Interviewer: The target is a metallopeptidase family protein from an Elusimicrobiota bacterium: MDMNQFEKIIEEAFNRIPRKFKKILEKENIRLLPRESVPAAVKDKFKNSIVFGVFIGVPHNKRSIFNIQSEPTRIELYKESFVMAFTEQEEMETQIIKTVIHEIGHYFGFSEDELRNYLV

The starting nanobody, numbered sequentially, is: QVQLVETGGGLVQTGGSLRLSCKASGRSFSTYNIGWFRQAPGKERDFVAKISAKDGSTTYADSVKGRFTISRDNASNMVYLLMNNLKPEDTAVYYCAAYKEDKSSGSPGQWDIYWGQGTQVTVSS

Folding the sequences together gives this model.
Amino acid sequence: MDMNQFEKIIEEAFNRIPRKFKKILEKENIRLLPRESVPAAVKDKFKNSIVFGVFIGVPHNKRSIFNIQSEPTRIELYKESFVMAFTEQEEMETQIIKTVIHEIGHYFGFSEDELRNYLV
Amino acid sequence: QVQLVETGGGLVQTGGSLRLSCKASGRSFSTYNIGWFRQAPGKERDFVAKISAKDGSTTYADSVKGRFTISRDNASNMVYLLMNNLKPEDTAVYYCAAYKEDKSSGSPGQWDIYWGQGTQVTVSS
């Protein structure tokens, strides 16, 4: 799987999000950033994990007018991790979609049980 | 939780062969994907090969395709890495690792990975 295929699958996953959440993400300019490899800082922080994606920033329900963020809120996805974890293309694509939905759920402050209700 | 111990490392000449073994202890070994990784001096740990728990399918890094073969024996809780046609650039500490989808953590954004202690492979010219 090359980066172009990875980006297309992430875009497809974003398009499967319920419209009400998609509108909020677009309005607030929350970016889904595909990356080839896991940055060294992420590898160092999560030494005992295969990291498919990370949410960086302040969740939607915790925003305050008194907080000025120095970095954009974003979700990063790591192609290297999916290729490492999966042999079959269909399973890899399914996991990419699950990861995107899951990380978006963290932005909205959903619990893991709540996220299961949105993952099909 | 699983514990992993690598054996079979050593010194070998260019063009030679070694077989690394990874013995797992702990519950549910057969449910884990097993991978081999390596770390050369001054470099980050790199993927080498994996074998899937689901169907035994394998994936290799481009640098080792056609030279290395991963296999597993669930009855003995063993995974092997047969390394043929070794080159000086294969010199590294080799680690085995166990990982699977961790449904108890509830996070599809990451999976837990359990590492062995590593075994040194040195390929002399």
């Amino acid at each position: 799987m090359d980066m172009n295929q990875f980006e297309k699958i992430i875009e497809e996953a974003f398009n499967r999000i319920p419209r009400k959440f998609k509108k909020i993400l677009e309005k607030e300019n929350i970016r889904l950033l595909p990356r080839e490899s896991v940055p060294a800082a992420v590898k160092d922080k999560f030494k005992n994990s295969i990291v498919f994606g990370v949410f960086i920033g302040v969740p939607h329900n915790k925003r305050s007018i008194f907080n000025i963020q120095s970095e954009p809120t974003r979700i990063e996805l790591y192609k290297e991790s999916f290729v490492m974890a999966f042999t079959e293309q269909e399973e890899m694509e399914t996991q990419i979609i699950k990861t995107v939905i899951h990380e978006i759920g963290h932005y909205f402050g959903f619990s893991e049980d709540e996220l299961r209700n949105y993952l099909v | 939780q699983v514990q992993l111990v690598e054996t079979g490392g050593g010194l070998v000449q260019t063009g030679g062969s070694l077989r690394l073994s990874c013995k797992a202890s702990g519950r549910s070994f057969s449910t884990y994907n097993i991978g081999w990784f390596r770390q050369a001096p001054g470099k980050e740990r790199d993927f080498v090969a994996k074998i899937s728990a689901k169907d035994g399918s394998t994936t290799y890094a481009d640098s080792v395709k056609g030279r290395f073969t991963i296999s597993r024996d669930n009855a003995s809780n063993m995974v092997y890495l047969l390394m043929n046609n070794l080159k000086p650039e294969d010199t590294a500490v080799y680690y085995c690792a166990a990982y699977k989808e961790d449904k108890s953590s509830g996070s599809p954004g990451q999976w837990d990975i359990y590492w062995g202690q590593g075994t040194q492979v040195t390929v002399s010219s």

Designer: All structures and outcomes here are computed predictions of the binding interface, not measurements.

Interviewer: What happens with Gly106 to Tyr and Gln110 to Trp in the nanobody's CDR3?

Designer: Predicted binding is reduced. Gln110 hydrogen-bonds to target Ser49 in the original, but the variant cannot be placed reliably, so its contacts offer no explanation.

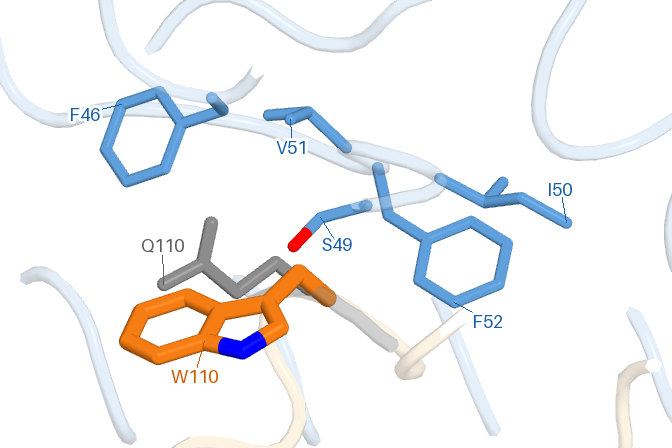
Gln110 to Trp near Phe46, Ser49 and Val51, with the old side chain gray, the new one orange and target residues blue. The close-ups each come from a single predicted structure, whose polar contacts are dashed; some don't hold up in repeat predictions, and the text doesn't count them.

Interviewer: And Ser107 to Gln with Gly109 to Lys?

Designer: That is a poorer predicted binder too. Gly109 normally makes backbone hydrogen bonds with target Phe52 and Gly53. The new pose is too uncertain to say whether they survive.

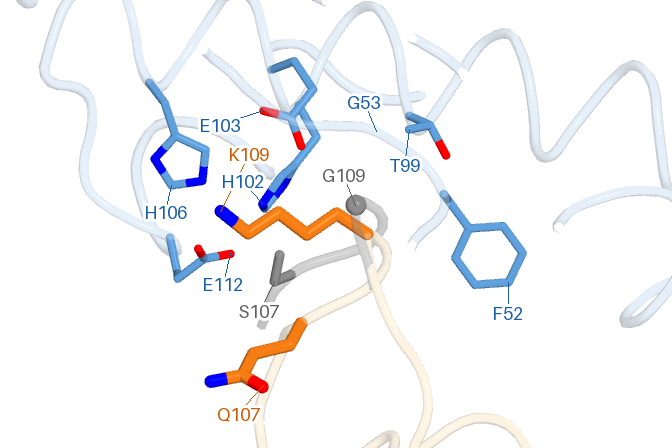
Ser107 to Gln and Gly109 to Lys near target Phe52, Gly53 and His102.

Interviewer: What about Asp55 to Asn, in CDR2, with Gln110 to Arg?

Designer: Predicted binding is improved, and this becomes the baseline. Asn55 hydrogen-bonds to target Glu88, which aspartate would tend to repel. Arg110 gives up the Ser49 hydrogen bond but lays its long side chain against target Phe46, Ser49 and Val51. Either gain could outweigh binder Ser57's lost bond to target Thr87.

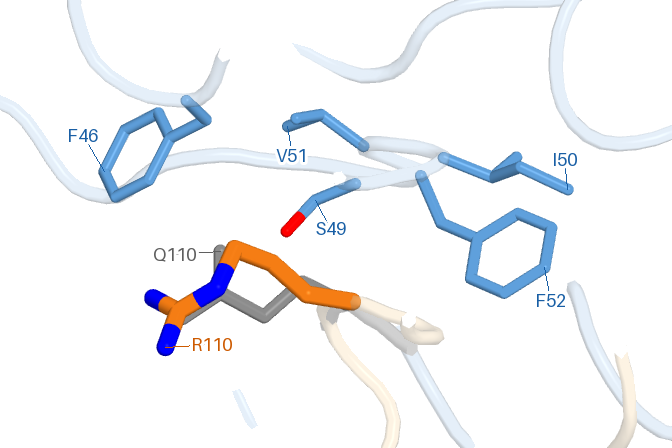
Gln110 to Arg beside target Phe46, Ser49 and Val51.

Interviewer: How do Gly106 to Asn and Gly109 to Asp fare?

Designer: The design is predicted to bind better, so both carry forward. Asn106 has no stable contact, and Asn55's bond disappears. Asp109 bonds through its backbone to target Gly53 as well as Phe52, and rests against His102 and Glu103. That added contact may offset sitting near Glu103's negative charge.

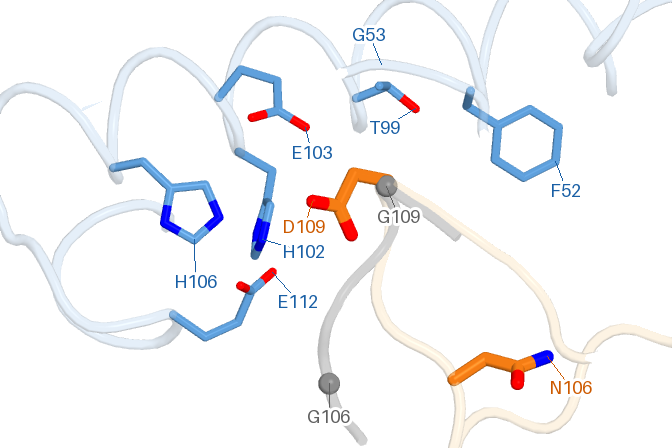
Gly106 to Asn and Gly109 to Asp near target Gly53, His102 and Glu103.

Interviewer: What do Lys50 to His, in CDR2, and Ile113 to Arg, in CDR3, do?

Designer: They are predicted to weaken binding greatly. Lys50 hydrogen-bonds to the target backbone at Val83, Met84 and Phe86, whereas the shorter histidine only grazes that region. Arg113 gains a bond to target Ser49's backbone but stops packing against Asn48. Binder Tyr99 also loses its bond to Met84's backbone.

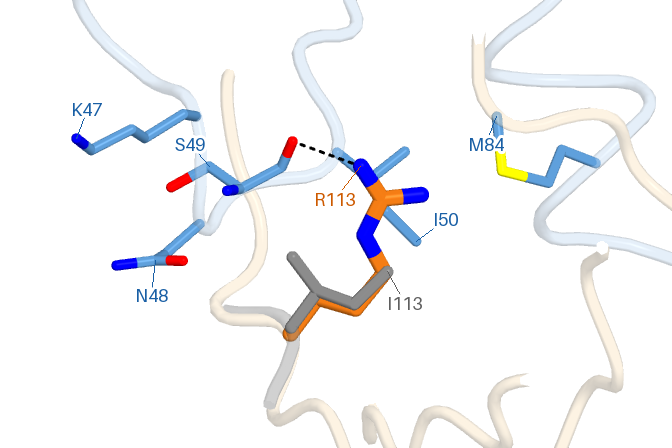
Ile113 to Arg beside target Asn48, Ser49 and Ile50.

Interviewer: Suppose we take Asp109 to Glu and Arg110 to Ser?

Designer: Predicted binding is reduced. Glu109 adds hydrogen bonds to target His102 and His106, though it remains near Glu103. Little Ser110 loses arginine's packing against Phe46 and Ser49, which may cost more than those bonds supply.

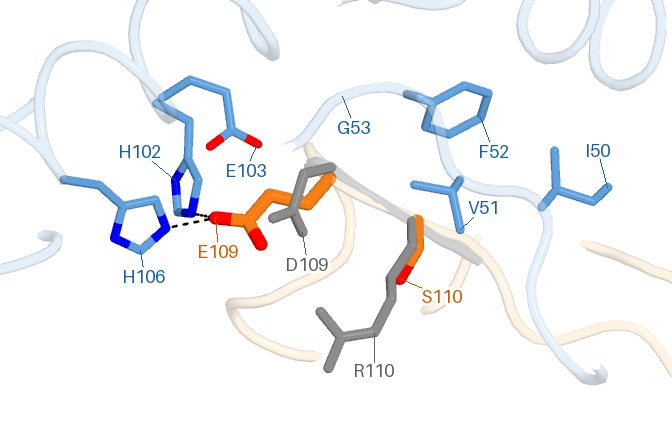
Asp109 to Glu and Arg110 to Ser near target Val51, His102 and His106.

Interviewer: And Tyr99 to Leu with Asp109 to Gly, both in CDR3?

Designer: This is a much poorer predicted binder. Leucine still touches target Ile50 but has no hydroxyl to bond with Met84's backbone. Glycine keeps the backbone bonds while giving up contact with His102 and Glu103. Framework Trp115 loses its bond to target Lys47 too.

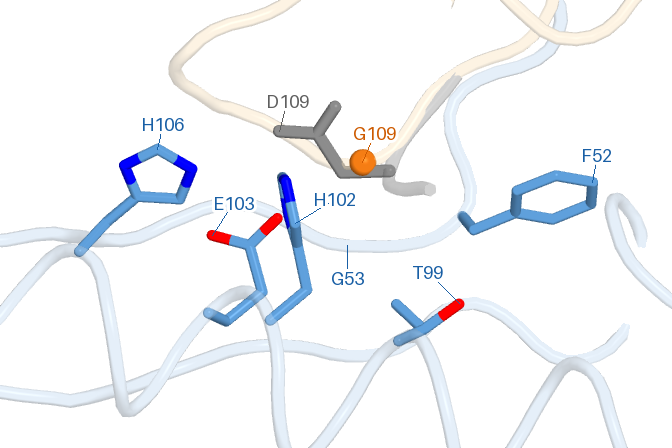
Asp109 to Gly near target Phe52, His102 and Glu103.

Interviewer: What of Tyr99 to Phe with Ile113 to Phe?

Designer: It is predicted to bind far worse. Phe99 contacts target Ile50 and Ala85, but a ring alone cannot make the Met84 hydrogen bond. Phe113 trades packing against Asn48 for Met84, and Trp115's bond goes again. The hydroxyl may matter, but this pair doesn't isolate it.

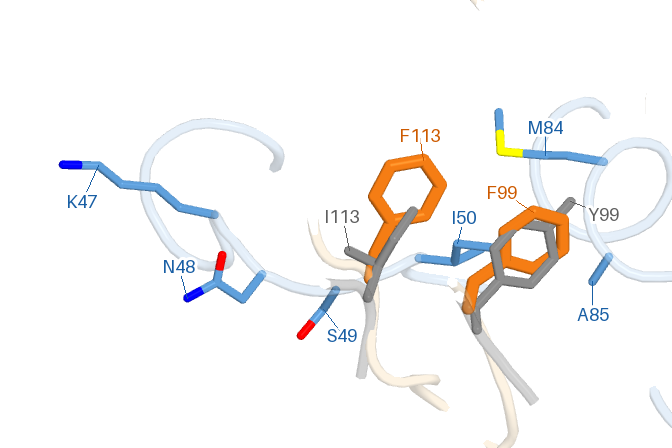
Tyr99 to Phe and Ile113 to Phe near target Asn48, Ile50 and Met84.

Interviewer: How about Lys50 to Ile and Trp111 to Gly?

Designer: Predicted binding is greatly reduced, and no reliable pose emerges. In the baseline, CDR3's Trp111 nestles against target Phe52, Ala85 and Phe86. Removing its ring plausibly empties that hydrophobic patch, though Lys50's bonding side chain goes as well.

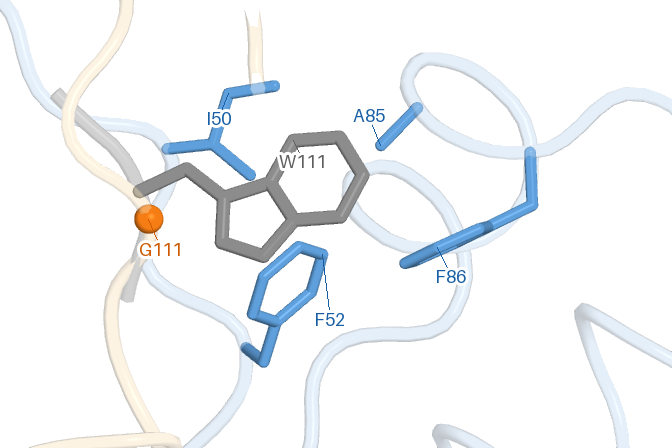
Trp111 to Gly near target Phe52, Ala85 and Phe86.

Interviewer: And Pro108 to Leu with Trp111 to Val?

Designer: That design is predicted to bind worse. Val111 keeps the backbone bond to target Ile50 and packs there, but falls short of the patch tryptophan covers. Leu108 retains proline's contacts with target Lys98, Thr99 and His102 but loses the backbone bond to Gln95.

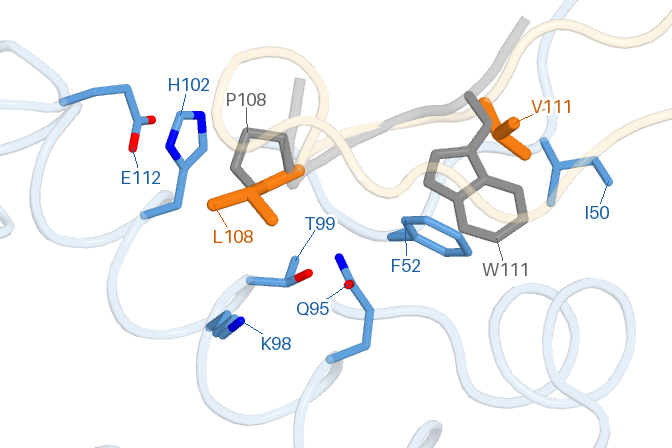
Pro108 to Leu and Trp111 to Val near target Ile50, Phe52 and Gln95.

Interviewer: What comes of Lys50 to Pro and Asp109 to Pro?

Designer: They are predicted to strengthen binding, giving a new baseline. Pro50 gives up lysine's hydrogen bonds and rests against target Thr87, as binder Thr59 now does, while Asn55 regains Glu88. Pro109 keeps the Phe52 backbone bond and packs against target Gly53, Thr99 and Glu103. Neighboring Pro108 moves from Thr99 and His102 toward Phe46. Removing the charge clash with Glu103 and stiffening the loop may both help.

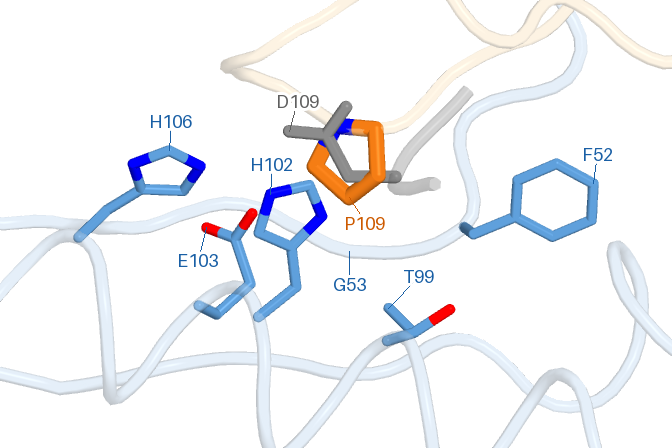
Asp109 to Pro beside target Gly53, Thr99 and Glu103.

Interviewer: What about Thr59 to Gln, in CDR2, with Tyr99 to Val?

Designer: Predicted binding is sharply reduced. Gln59 merely brushes target Thr87, and Ser57 loses its hydrogen bond there. Val99 still meets Ile50 but, like leucine and phenylalanine, cannot bond to Met84's backbone.

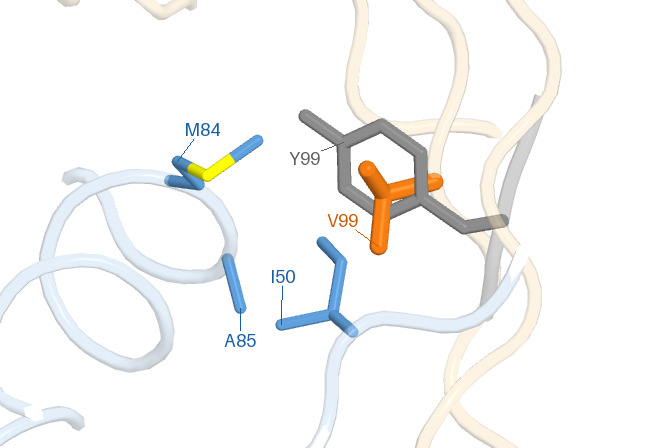
Tyr99 to Val near target Ile50 and Met84.

Interviewer: And Ser57 to Thr with Asp112 to Asn?

Designer: Predicted binding is essentially unchanged, so the baseline stays. Threonine preserves the hydroxyl and the bond to target Thr87. Either residue at 112 hardly meets the target. Binder Lys54's salt bridge to Glu91 disappears without an evident net cost.

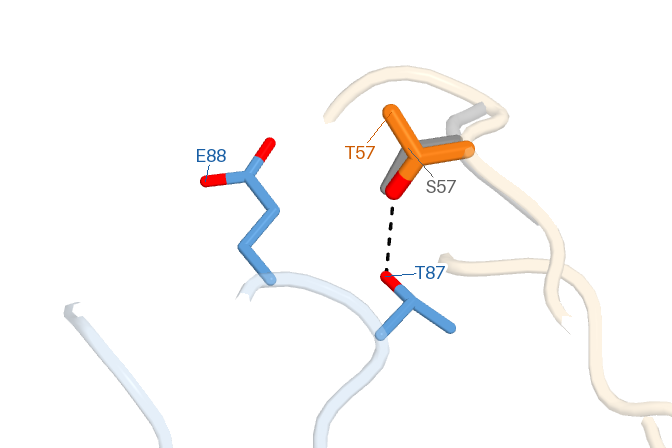
Ser57 to Thr beside target Thr87 and Glu88.

Interviewer: How do Ser107 to Asp and Arg110 to Phe turn out?

Designer: They make a far poorer predicted binder. Asp107 only skims the target. Phe110 keeps arginine's partners and adds target Val54, but Pro108 loses Phe46 and Val54, and Pro109 loses Gly53, as both meet His102. The ring may be displacing its neighbors.

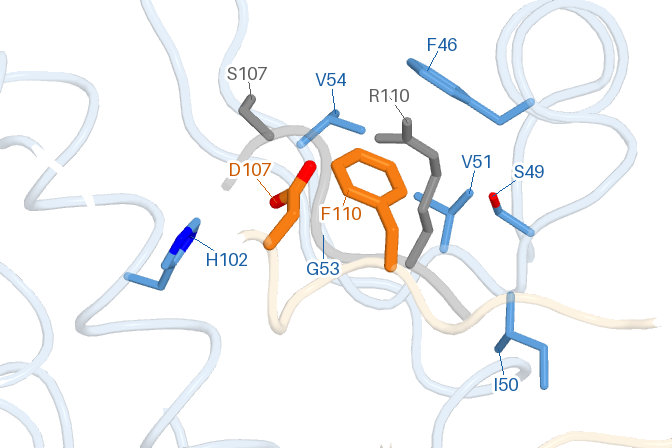
Ser107 to Asp and Arg110 to Phe near target Phe46, Val54 and His102.

Interviewer: And Arg110 to Trp with Ile113 to Thr?

Designer: Predicted binding is greatly reduced. Trp110 misses target Phe46, and Pro108 again loses Phe46 and Val54. The smaller, polar Thr113 keeps its backbone bond to Asn48 but none of isoleucine's packing along Asn48, Ser49 and Ile50.

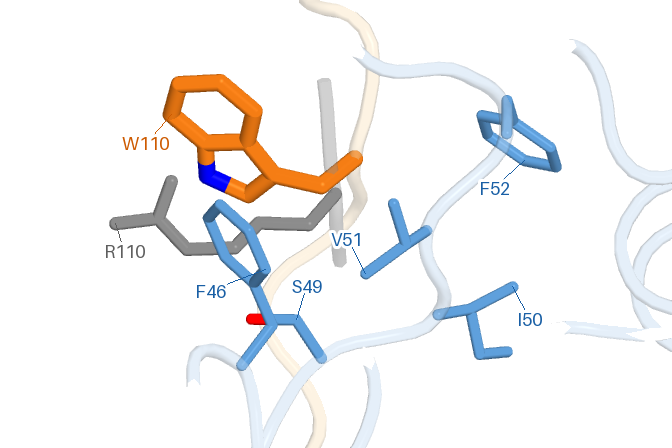
Arg110 to Trp near target Phe46, Ser49 and Val51.

Interviewer: What happens with Pro50 to Arg and Ile113 to Phe?

Designer: The design is predicted to bind much worse. Arg50 bonds to the target backbone at Met84 and Phe86, and Phe113 keeps isoleucine's partners. Ser57's bond and Thr59's packing at target Thr87 are lost, but the contacts don't clearly explain so large a drop.

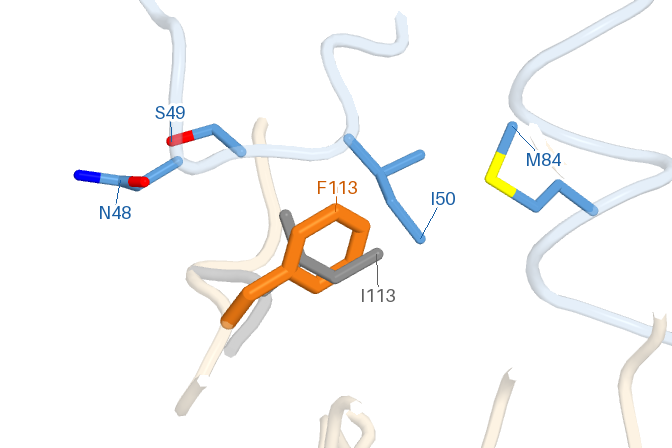
Ile113 to Phe beside target Asn48, Ser49 and Ile50.

Interviewer: And Glu101 to Leu with Ile113 to Lys?

Designer: This is a much poorer predicted binder, with no trustworthy pose. CDR3's Glu101 only grazes target Gln95 in the baseline. Lysine puts a charge where isoleucine meets hydrophobic Ile50, a possible but unconfirmed cause.

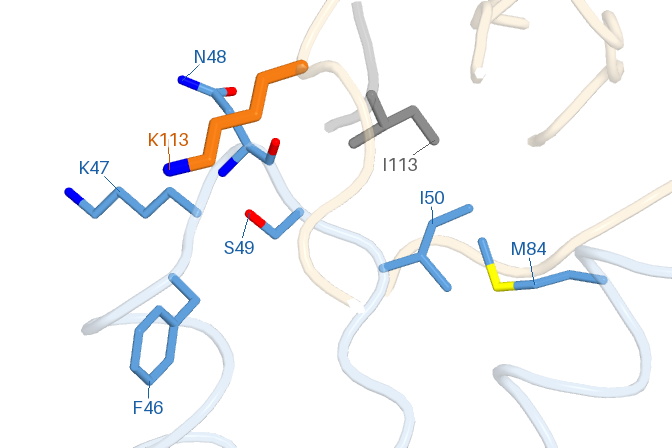
Ile113 to Lys, laid onto the earlier design's pose, near target Asn48, Ser49 and Ile50.

Interviewer: Which design is best overall?

Designer: The one carrying Pro50, Asn55, Asn106, Pro109 and Arg110. It has a confidently modelled interface and is predicted to bind far better than the start: QVQLVETGGGLVQTGGSLRLSCKASGRSFSTYNIGWFRQAPGKERDFVAPISAKNGSTTYADSVKGRFTISRDNASNMVYLLMNNLKPEDTAVYYCAAYKEDKSSNSPPRWDIYWGQGTQVTVSS

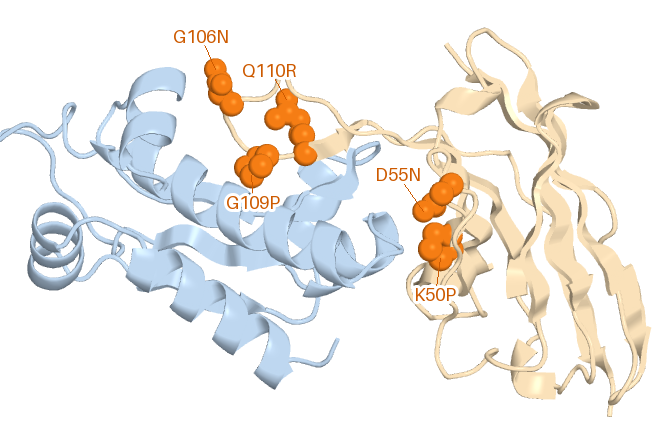
The final complex, with the target pale blue, the binder pale orange and side chains that differ from the start as orange spheres.

Interviewer: What does this target want from a binder?

Designer: The predictions favor a CDR3 whose backbone, at 109, 111 and 113, bonds to target Phe52, Ile50 and Asn48. They favor tryptophan's large ring at 111 for the Phe52, Ala85 and Phe86 patch, and branched, hydrophobic isoleucine at 113. Tyrosine at 99 offers both a ring for Ile50 and a hydroxyl for Met84's backbone. Compact prolines suit 108 and 109, with long, flexible arginine at 110.

In CDR2, they favor Pro50, Thr59 and a small hydroxyl side chain at 57 around target Thr87, with neutral Asn55 facing Glu88. Framework Phe37 and Phe47 cover target Met84, and Glu44 pairs with Lys43.

They argue against shrinking Trp111, replacing Tyr99 or Ile113, and putting an aromatic or tiny side chain at 110. Extra hydrogen bonds alone don't assure better predicted binding. Since every swap comes in a pair, these preferences remain inferences.